# Reshaping a nanobody against a thiamine-binding domain protein

We began with a nanobody of 122 residues that sat against its target using all three CDR loops and part of its framework. The target was a thiamine-binding protein domain-containing protein, and the sequence here may represent just one domain of it. Every structure and every effect on binding that follows was computed rather than measured.

Target sequence: MNISAELSFYPFTDDFKPPVRDVIKHLEQQPGVDVRPNRISTQVFGSFDDVTAAIDATMRWSFERYDSCVFVTKIMNGDRSPKD

Starting nanobody: EVQLVESGGGLVQPGGSLTLSCAASGSISSFNLMAWYRQAPGKKRELVAGILKDGLAKYMDSVKGRFTISRDNAKNSVYLQMNSLRAEDTAVYYCAAIYGPAAGPDDDDDYWGQGTLVTVSS

Numbering runs sequentially along each chain, without an antibody scheme.

Picture two aromatic rings on the target, Y10 and F12. The binder's L33 and L52 lay against both, while its N32 hydrogen-bonded to the first and its K58 rested on the second. Next door, framework residues Y37 and L47 met the target loop at T13 and D14. In CDR3, I98 covered target F16, P101 met target S8 and Y10, A102 touched target R39, and D110 formed a salt bridge with target K17.

Each variant was built on the best design so far, which we will call the reference, and compared with it. All mutations were in the binder.

## 1. G100P

G100P, in CDR3, was expected to leave affinity about the same. Glycine had only grazed target R39, and proline did little more, brushing R39 and I40. Proline restricts a loop's backbone, but here it found no firm contact, so we kept the starting design.

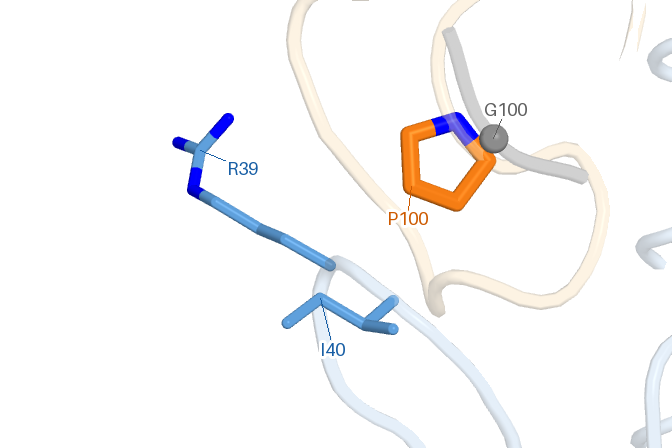
G100P beside target R39 and I40, with the old side chain in gray, the new one in orange and target residues in blue. In every panel, a dashed line is a polar contact in that particular model; only those that persist from model to model count as bonds in the text.

## 2. A102N and D108Y

Pairing A102N with D108Y in CDR3 made no real difference to predicted affinity. Where alanine had touched target R39, asparagine hydrogen-bonded to target T42 and the backbone of N38 and S41. Tyrosine gave the previously unengaged position 108 packing and a hydrogen bond with target R39. The cost of stripping water from polar groups may have offset these additions. Neither was kept.

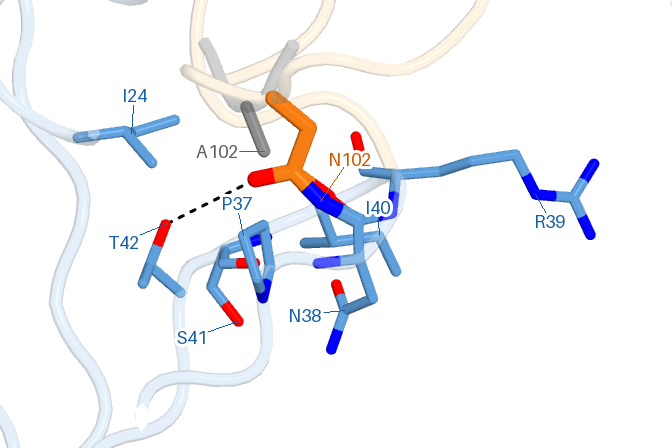
A102N among target N38, R39, S41 and T42.

## 3. Y99I and A102T

With Y99I and A102T, expected affinity held steady. Isoleucine, like the tyrosine before it, only skimmed the target around I40. Threonine exchanged alanine's packing on target R39 for glancing contacts with V20, R21, I24 and N38. Neither branched side chain found a snug fit, and the reference stood.

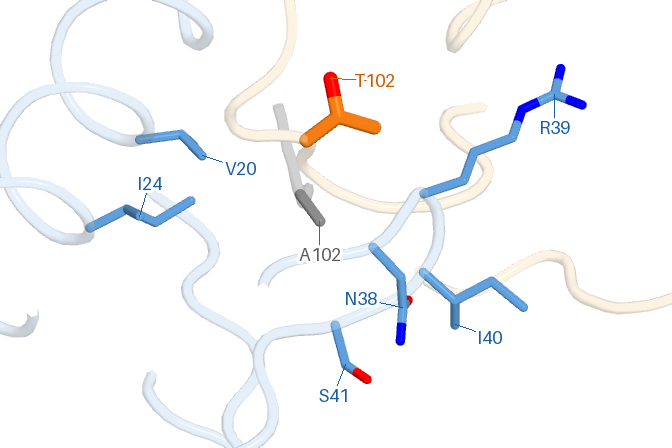
A102T near target V20, I24, N38 and R39.

## 4. I98L, G100P and P101H

The CDR3 combination I98L, G100P and P101H was expected to enhance affinity, and it became the reference. Leucine stayed on target F16. Histidine reached in among target S8, V20, I40 and S41 and hydrogen-bonded to the backbone of F9, something proline's side chain cannot do.

Now look at binder P100, which this time settled on target Y10 and F16. It may have taken over the Y10 contact that the old P101 had supplied, though we cannot divide the credit among these mutations.

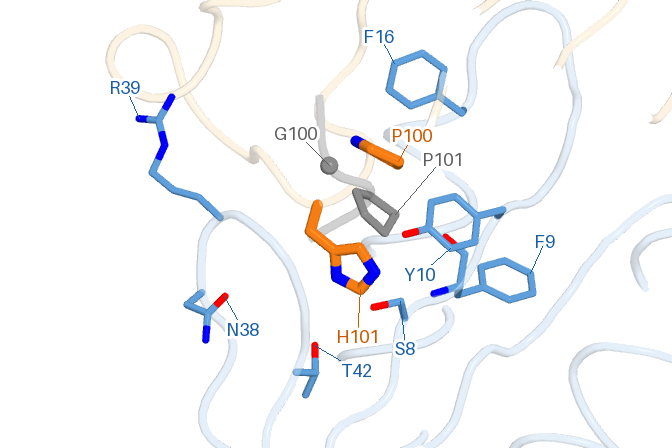
P101H and G100P with target S8, F9, Y10 and F16.

## 5. N32Y, L33V and L98K

N32Y and L33V in CDR1, together with L98K in CDR3, were expected to reduce affinity and were dropped. The original residues had engaged target Y10, F12 and F16, but the variant could not be placed reliably. Shortening one leucine and replacing another with a charged residue plausibly suited this aromatic surface poorly.

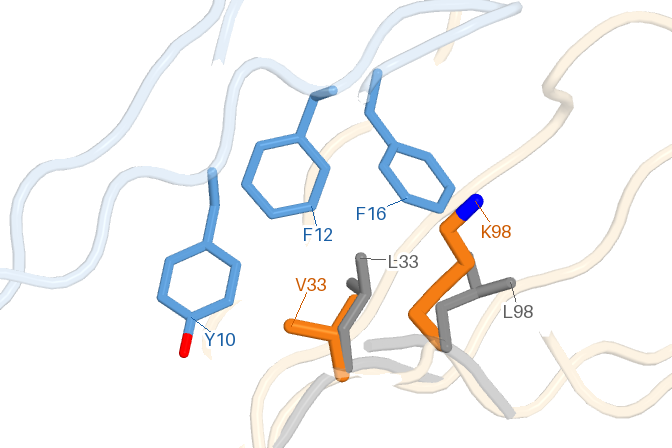
L33V and L98K by target Y10, F12 and F16, with the variant laid onto the earlier design's pose.

## 6. P105L

Further along CDR3, P105L was expected to enhance affinity. Proline had made no lasting contact, whereas leucine lay against target N38. Binder Y99 also gained packing on target R39, and binder A103 on target K17. Longer reach, a freer backbone or both may have helped the loop settle. We carried L105 forward.

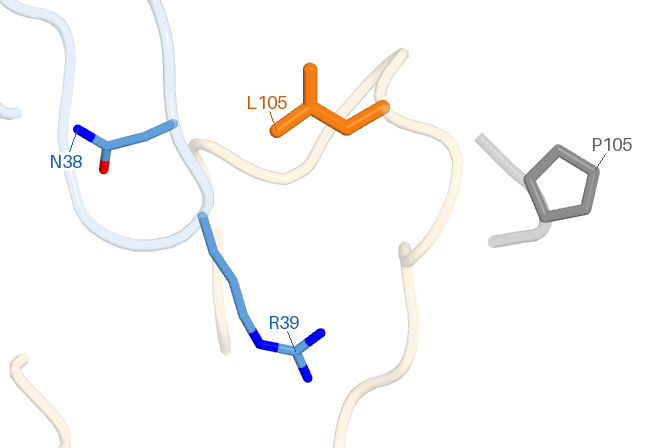
P105L by target N38 and R39, with the old binder laid onto the new pose.

## 7. L52V, K58Q and D109Y

Next came L52V and K58Q in CDR2 with D109Y in CDR3, a set expected to reduce affinity. Valine held target Y10 but lost F12. Glutamine stayed on target F12 and added a hydrogen bond to S68, while tyrosine replaced a backbone hydrogen bond to target R39 with packing. Binder N32 also let go of target Y10. With so much moving, this variant alone could not identify the cause, and we set it aside.

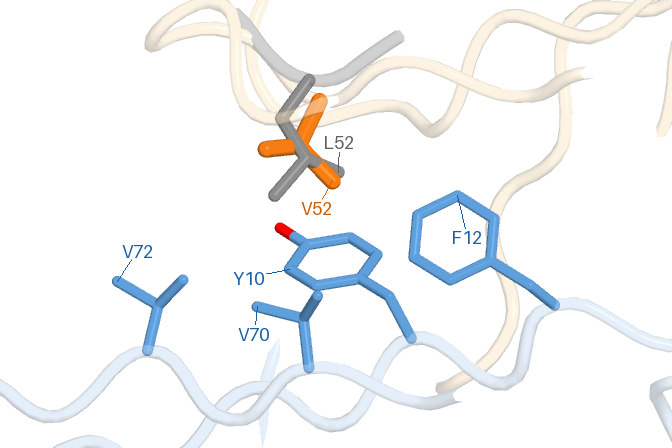
L52V facing target Y10, F12, V70 and V72.

## 8. L52V

By itself, L52V was also expected to reduce affinity. Once more the shorter side chain reached target Y10 and missed F12, and new contacts elsewhere, with target I40 and R21, did not compensate. Leucine's extra carbon seemed to be what let it span both rings, so L52 stayed.

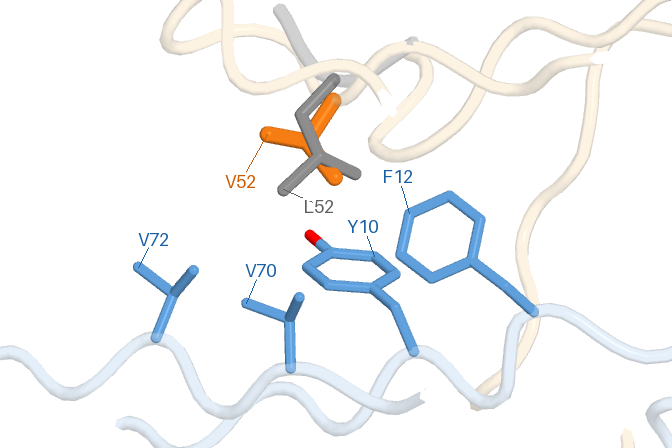
L52V alone, with target Y10, F12, V70 and V72.

## 9. K58Q, D109Y and D110E

Predicted affinity was essentially unchanged by K58Q, D109Y and D110E. Glutamine again bonded to target S68, tyrosine leaned on target R39, and glutamate preserved the salt bridge to target K17. Meanwhile, binder Y99 slipped off target R39, and binder H101 off target V20. Gains and losses may have cancelled, and we kept the reference.

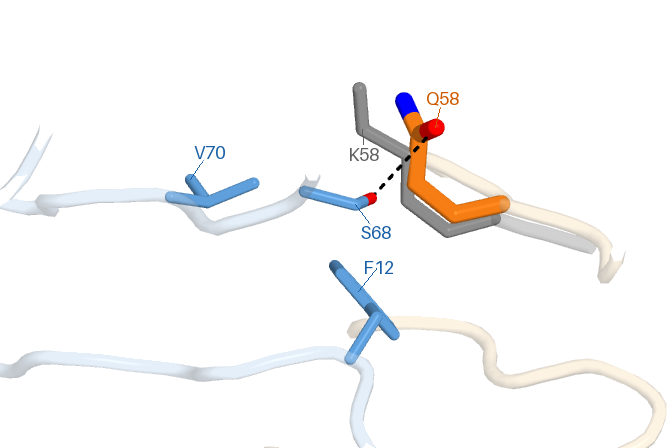
K58Q beside target F12, S68 and V70.

## 10. Y99P and H101P

Y99P and H101P were expected to reduce affinity sharply, and neither was retained. Both prolines found packing partners, but position 101 lost its hydrogen bonds to target T42 and the F9 backbone, and position 99 lost its backbone bond to target K17. Between them, binder P100 came away from target Y10 and F16. Three consecutive prolines probably imposed an unsuitable shape as well as removing polar anchors.

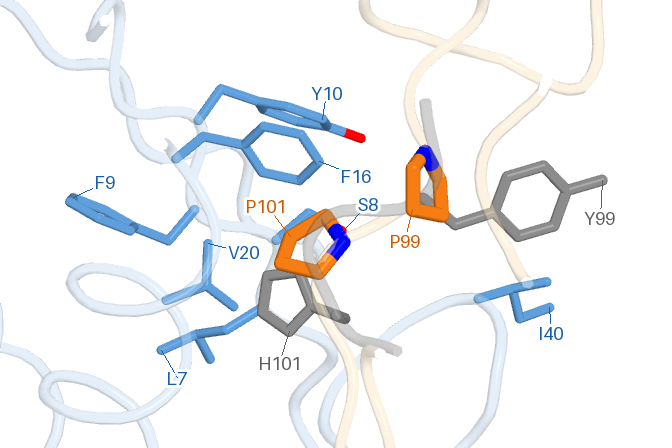
H101P and Y99P with target S8, F9, Y10, F16 and V20.

## 11. Y99R and A103V

Reduced affinity was the expectation for Y99R with A103V. Tyrosine had rested against target R39, and arginine now put a positive charge beside that positive residue. Alanine had fitted against target K17 and V20, whereas valine made no stable contact. Repulsion and excess bulk were both reasonable explanations, and the reference remained.

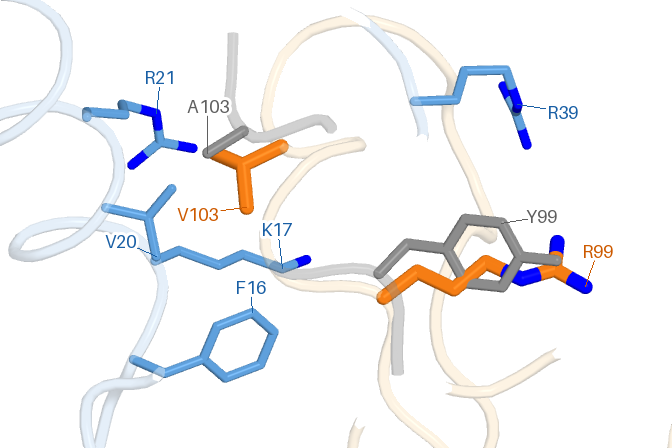
Y99R and A103V near target K17, V20 and R39.

## 12. N32H, L98V and A102V

Together, N32H, L98V and A102V were expected to reduce affinity greatly. Histidine touched target Y10 without asparagine's hydrogen bond, V98 remained on target F16, and position 102 moved from target R39 to I24. Binder H101 rearranged its hydrogen bonds, and binder L105 left target N38. That suggested a wider disturbance of CDR3, and we kept none of the three.

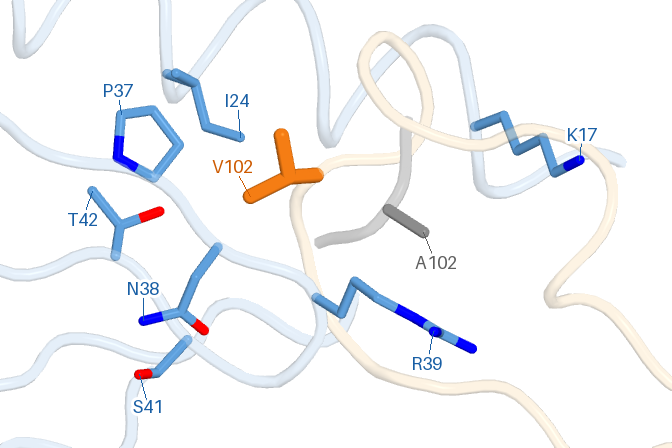
A102V among target I24, N38, R39 and T42.

## 13. N32M, D109Y and D110E

Combining N32M with D109Y and D110E was expected to enhance affinity, giving us a new reference. Methionine gave up the hydrogen bond to target Y10 and hardly touched it. Its neighbour F31, however, now bonded to Y10 through its own backbone and packed against target E6 and I40. Binder Y109 lay on target R39, and binder E110 kept the bridge to target K17.

Recall that the same CDR3 pair had been neutral alongside K58Q. The difference could reflect adding methionine, keeping lysine or both.

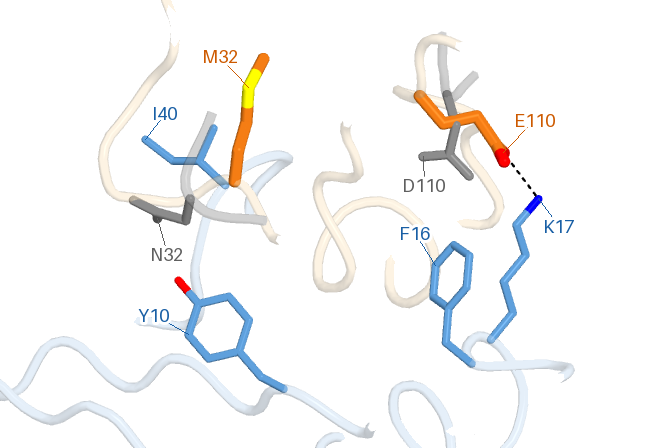
D110E and N32M with target Y10, F16, K17 and I40.

## 14. L33R, K58L and P100V

For L33R, K58L and P100V, the prediction was a large reduction in affinity. The replaced residues had covered target Y10, F12, F16 and S68. No dependable pose emerged, so new contacts could not explain the result, although arginine may have been hard to bury where leucine had sat. The variant was discarded.

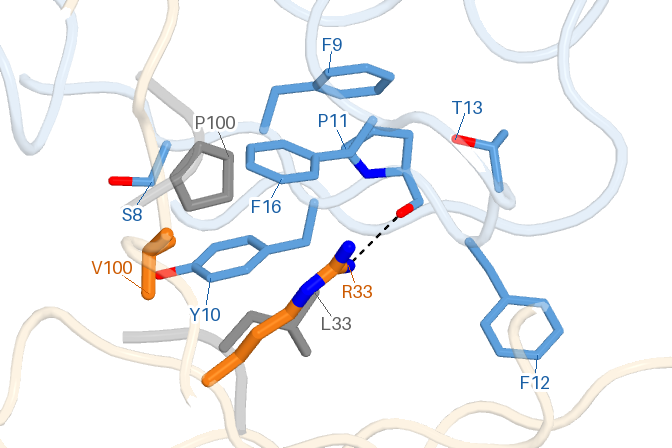
P100V and L33R near target Y10, F12 and F16.

## 15. K58I and Y99L

K58I with Y99L was expected to reduce affinity steeply, leaving the reference in place. Lysine had lain along target F12 and S68, and tyrosine against target I40. Branched aliphatic residues might reproduce neither lysine's flexible reach nor tyrosine's flat face, but the modelled complex was too uncertain to tell.

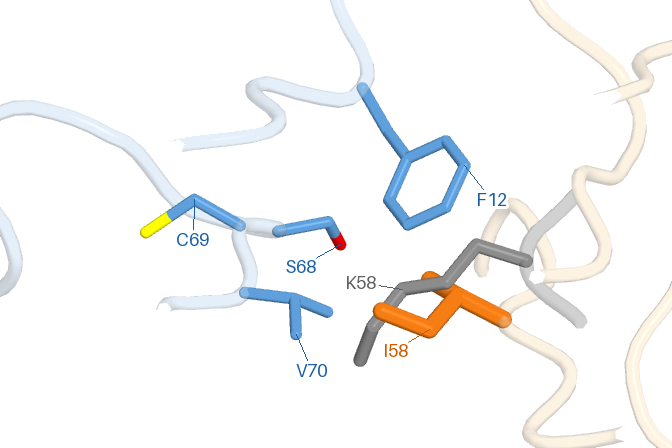
K58I with target F12, S68, C69 and V70.

## 16. K58Q

On its own, K58Q was expected to reduce affinity. Glutamine kept the contact with target F12 and hydrogen-bonded to S68, which looked attractive locally. Over in CDR1, though, F31 lost its hold on target E6, Y10 and I40. The new bond apparently did not repay that loss, and we kept lysine.

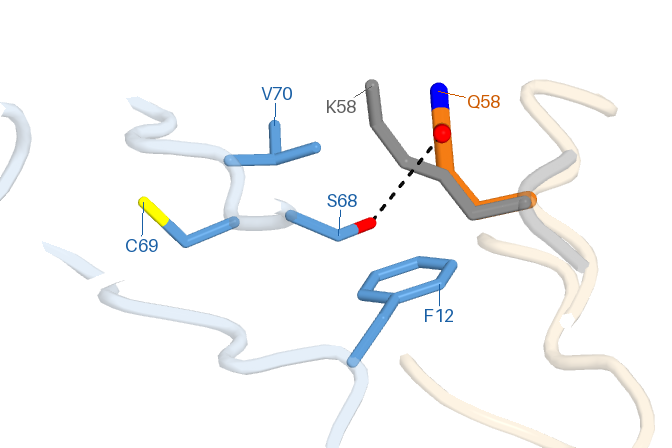
K58Q against target F12, S68, C69 and V70.

## 17. K53S and D107E

K53S in CDR2 and D107E in CDR3 were expected to enhance affinity, and both were carried forward. Position 53 had no persistent target contact before or after. Glutamate retained aspartate's salt bridge to target R39 and, being longer, also packed against it. That was the visible gain, but removing lysine's charge could have contributed too.

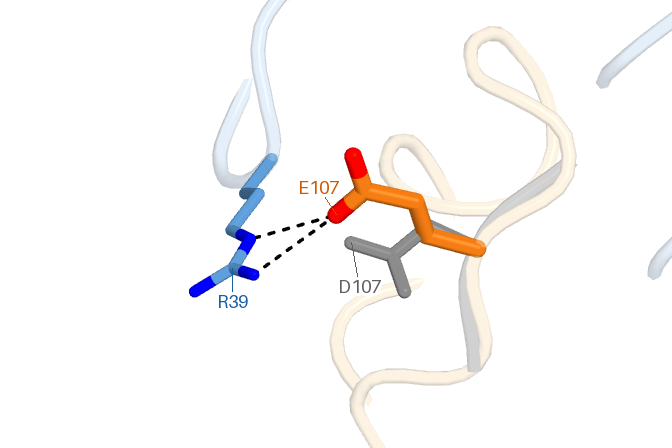
D107E beside target R39.

## What this target wants from a binder

Variant 17 was the best design overall, with predicted affinity far above that of the start. It carried N32M, K53S, I98L, G100P, P101H, P105L, D107E, D109Y and D110E.

Final nanobody: EVQLVESGGGLVQPGGSLTLSCAASGSISSFMLMAWYRQAPGKKRELVAGILSDGLAKYMDSVKGRFTISRDNAKNSVYLQMNSLRAEDTAVYYCAALYPHAAGLDEDYEYWGQGTLVTVSS

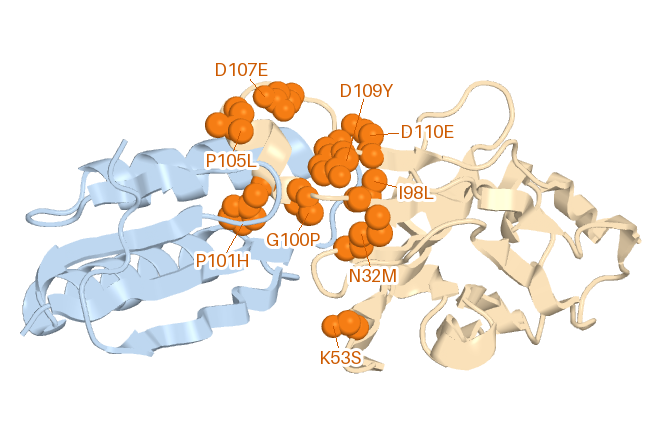
The whole final complex, with the target in pale blue, the binder in pale orange and side chains that differ from the start as orange spheres.

So what should you take away? The predictions favored nonpolar cover for the target's aromatic Y10, F12 and F16, supplied by binder L33, L47, L52, L98 and P100 and the long chain of K58. The cleanest evidence came from single mutations: leucine was preferred to valine at binder position 52, and lysine to glutamine at 58.

They also favored designs with histidine at binder position 101, where it could both pack and hydrogen-bond between the target's F9 strand and T42. Small alanines remained at binder positions 102 and 103, and leucine at 105 reached the target loop around N38. Beyond it, acidic side chains answered the target's positive charges: binder D106 paired with target R21, E107 with target R39, and D108 and E110 with target K17.

The predictions argued against shortening or charging the residues over the aromatic patch, placing a positive charge near target R39, and filling binder positions 99 to 101 with proline, though most of those warnings came from combined mutations. An added hydrogen bond was no guarantee of better predicted affinity, so judge each mutation by what happens across the whole interface.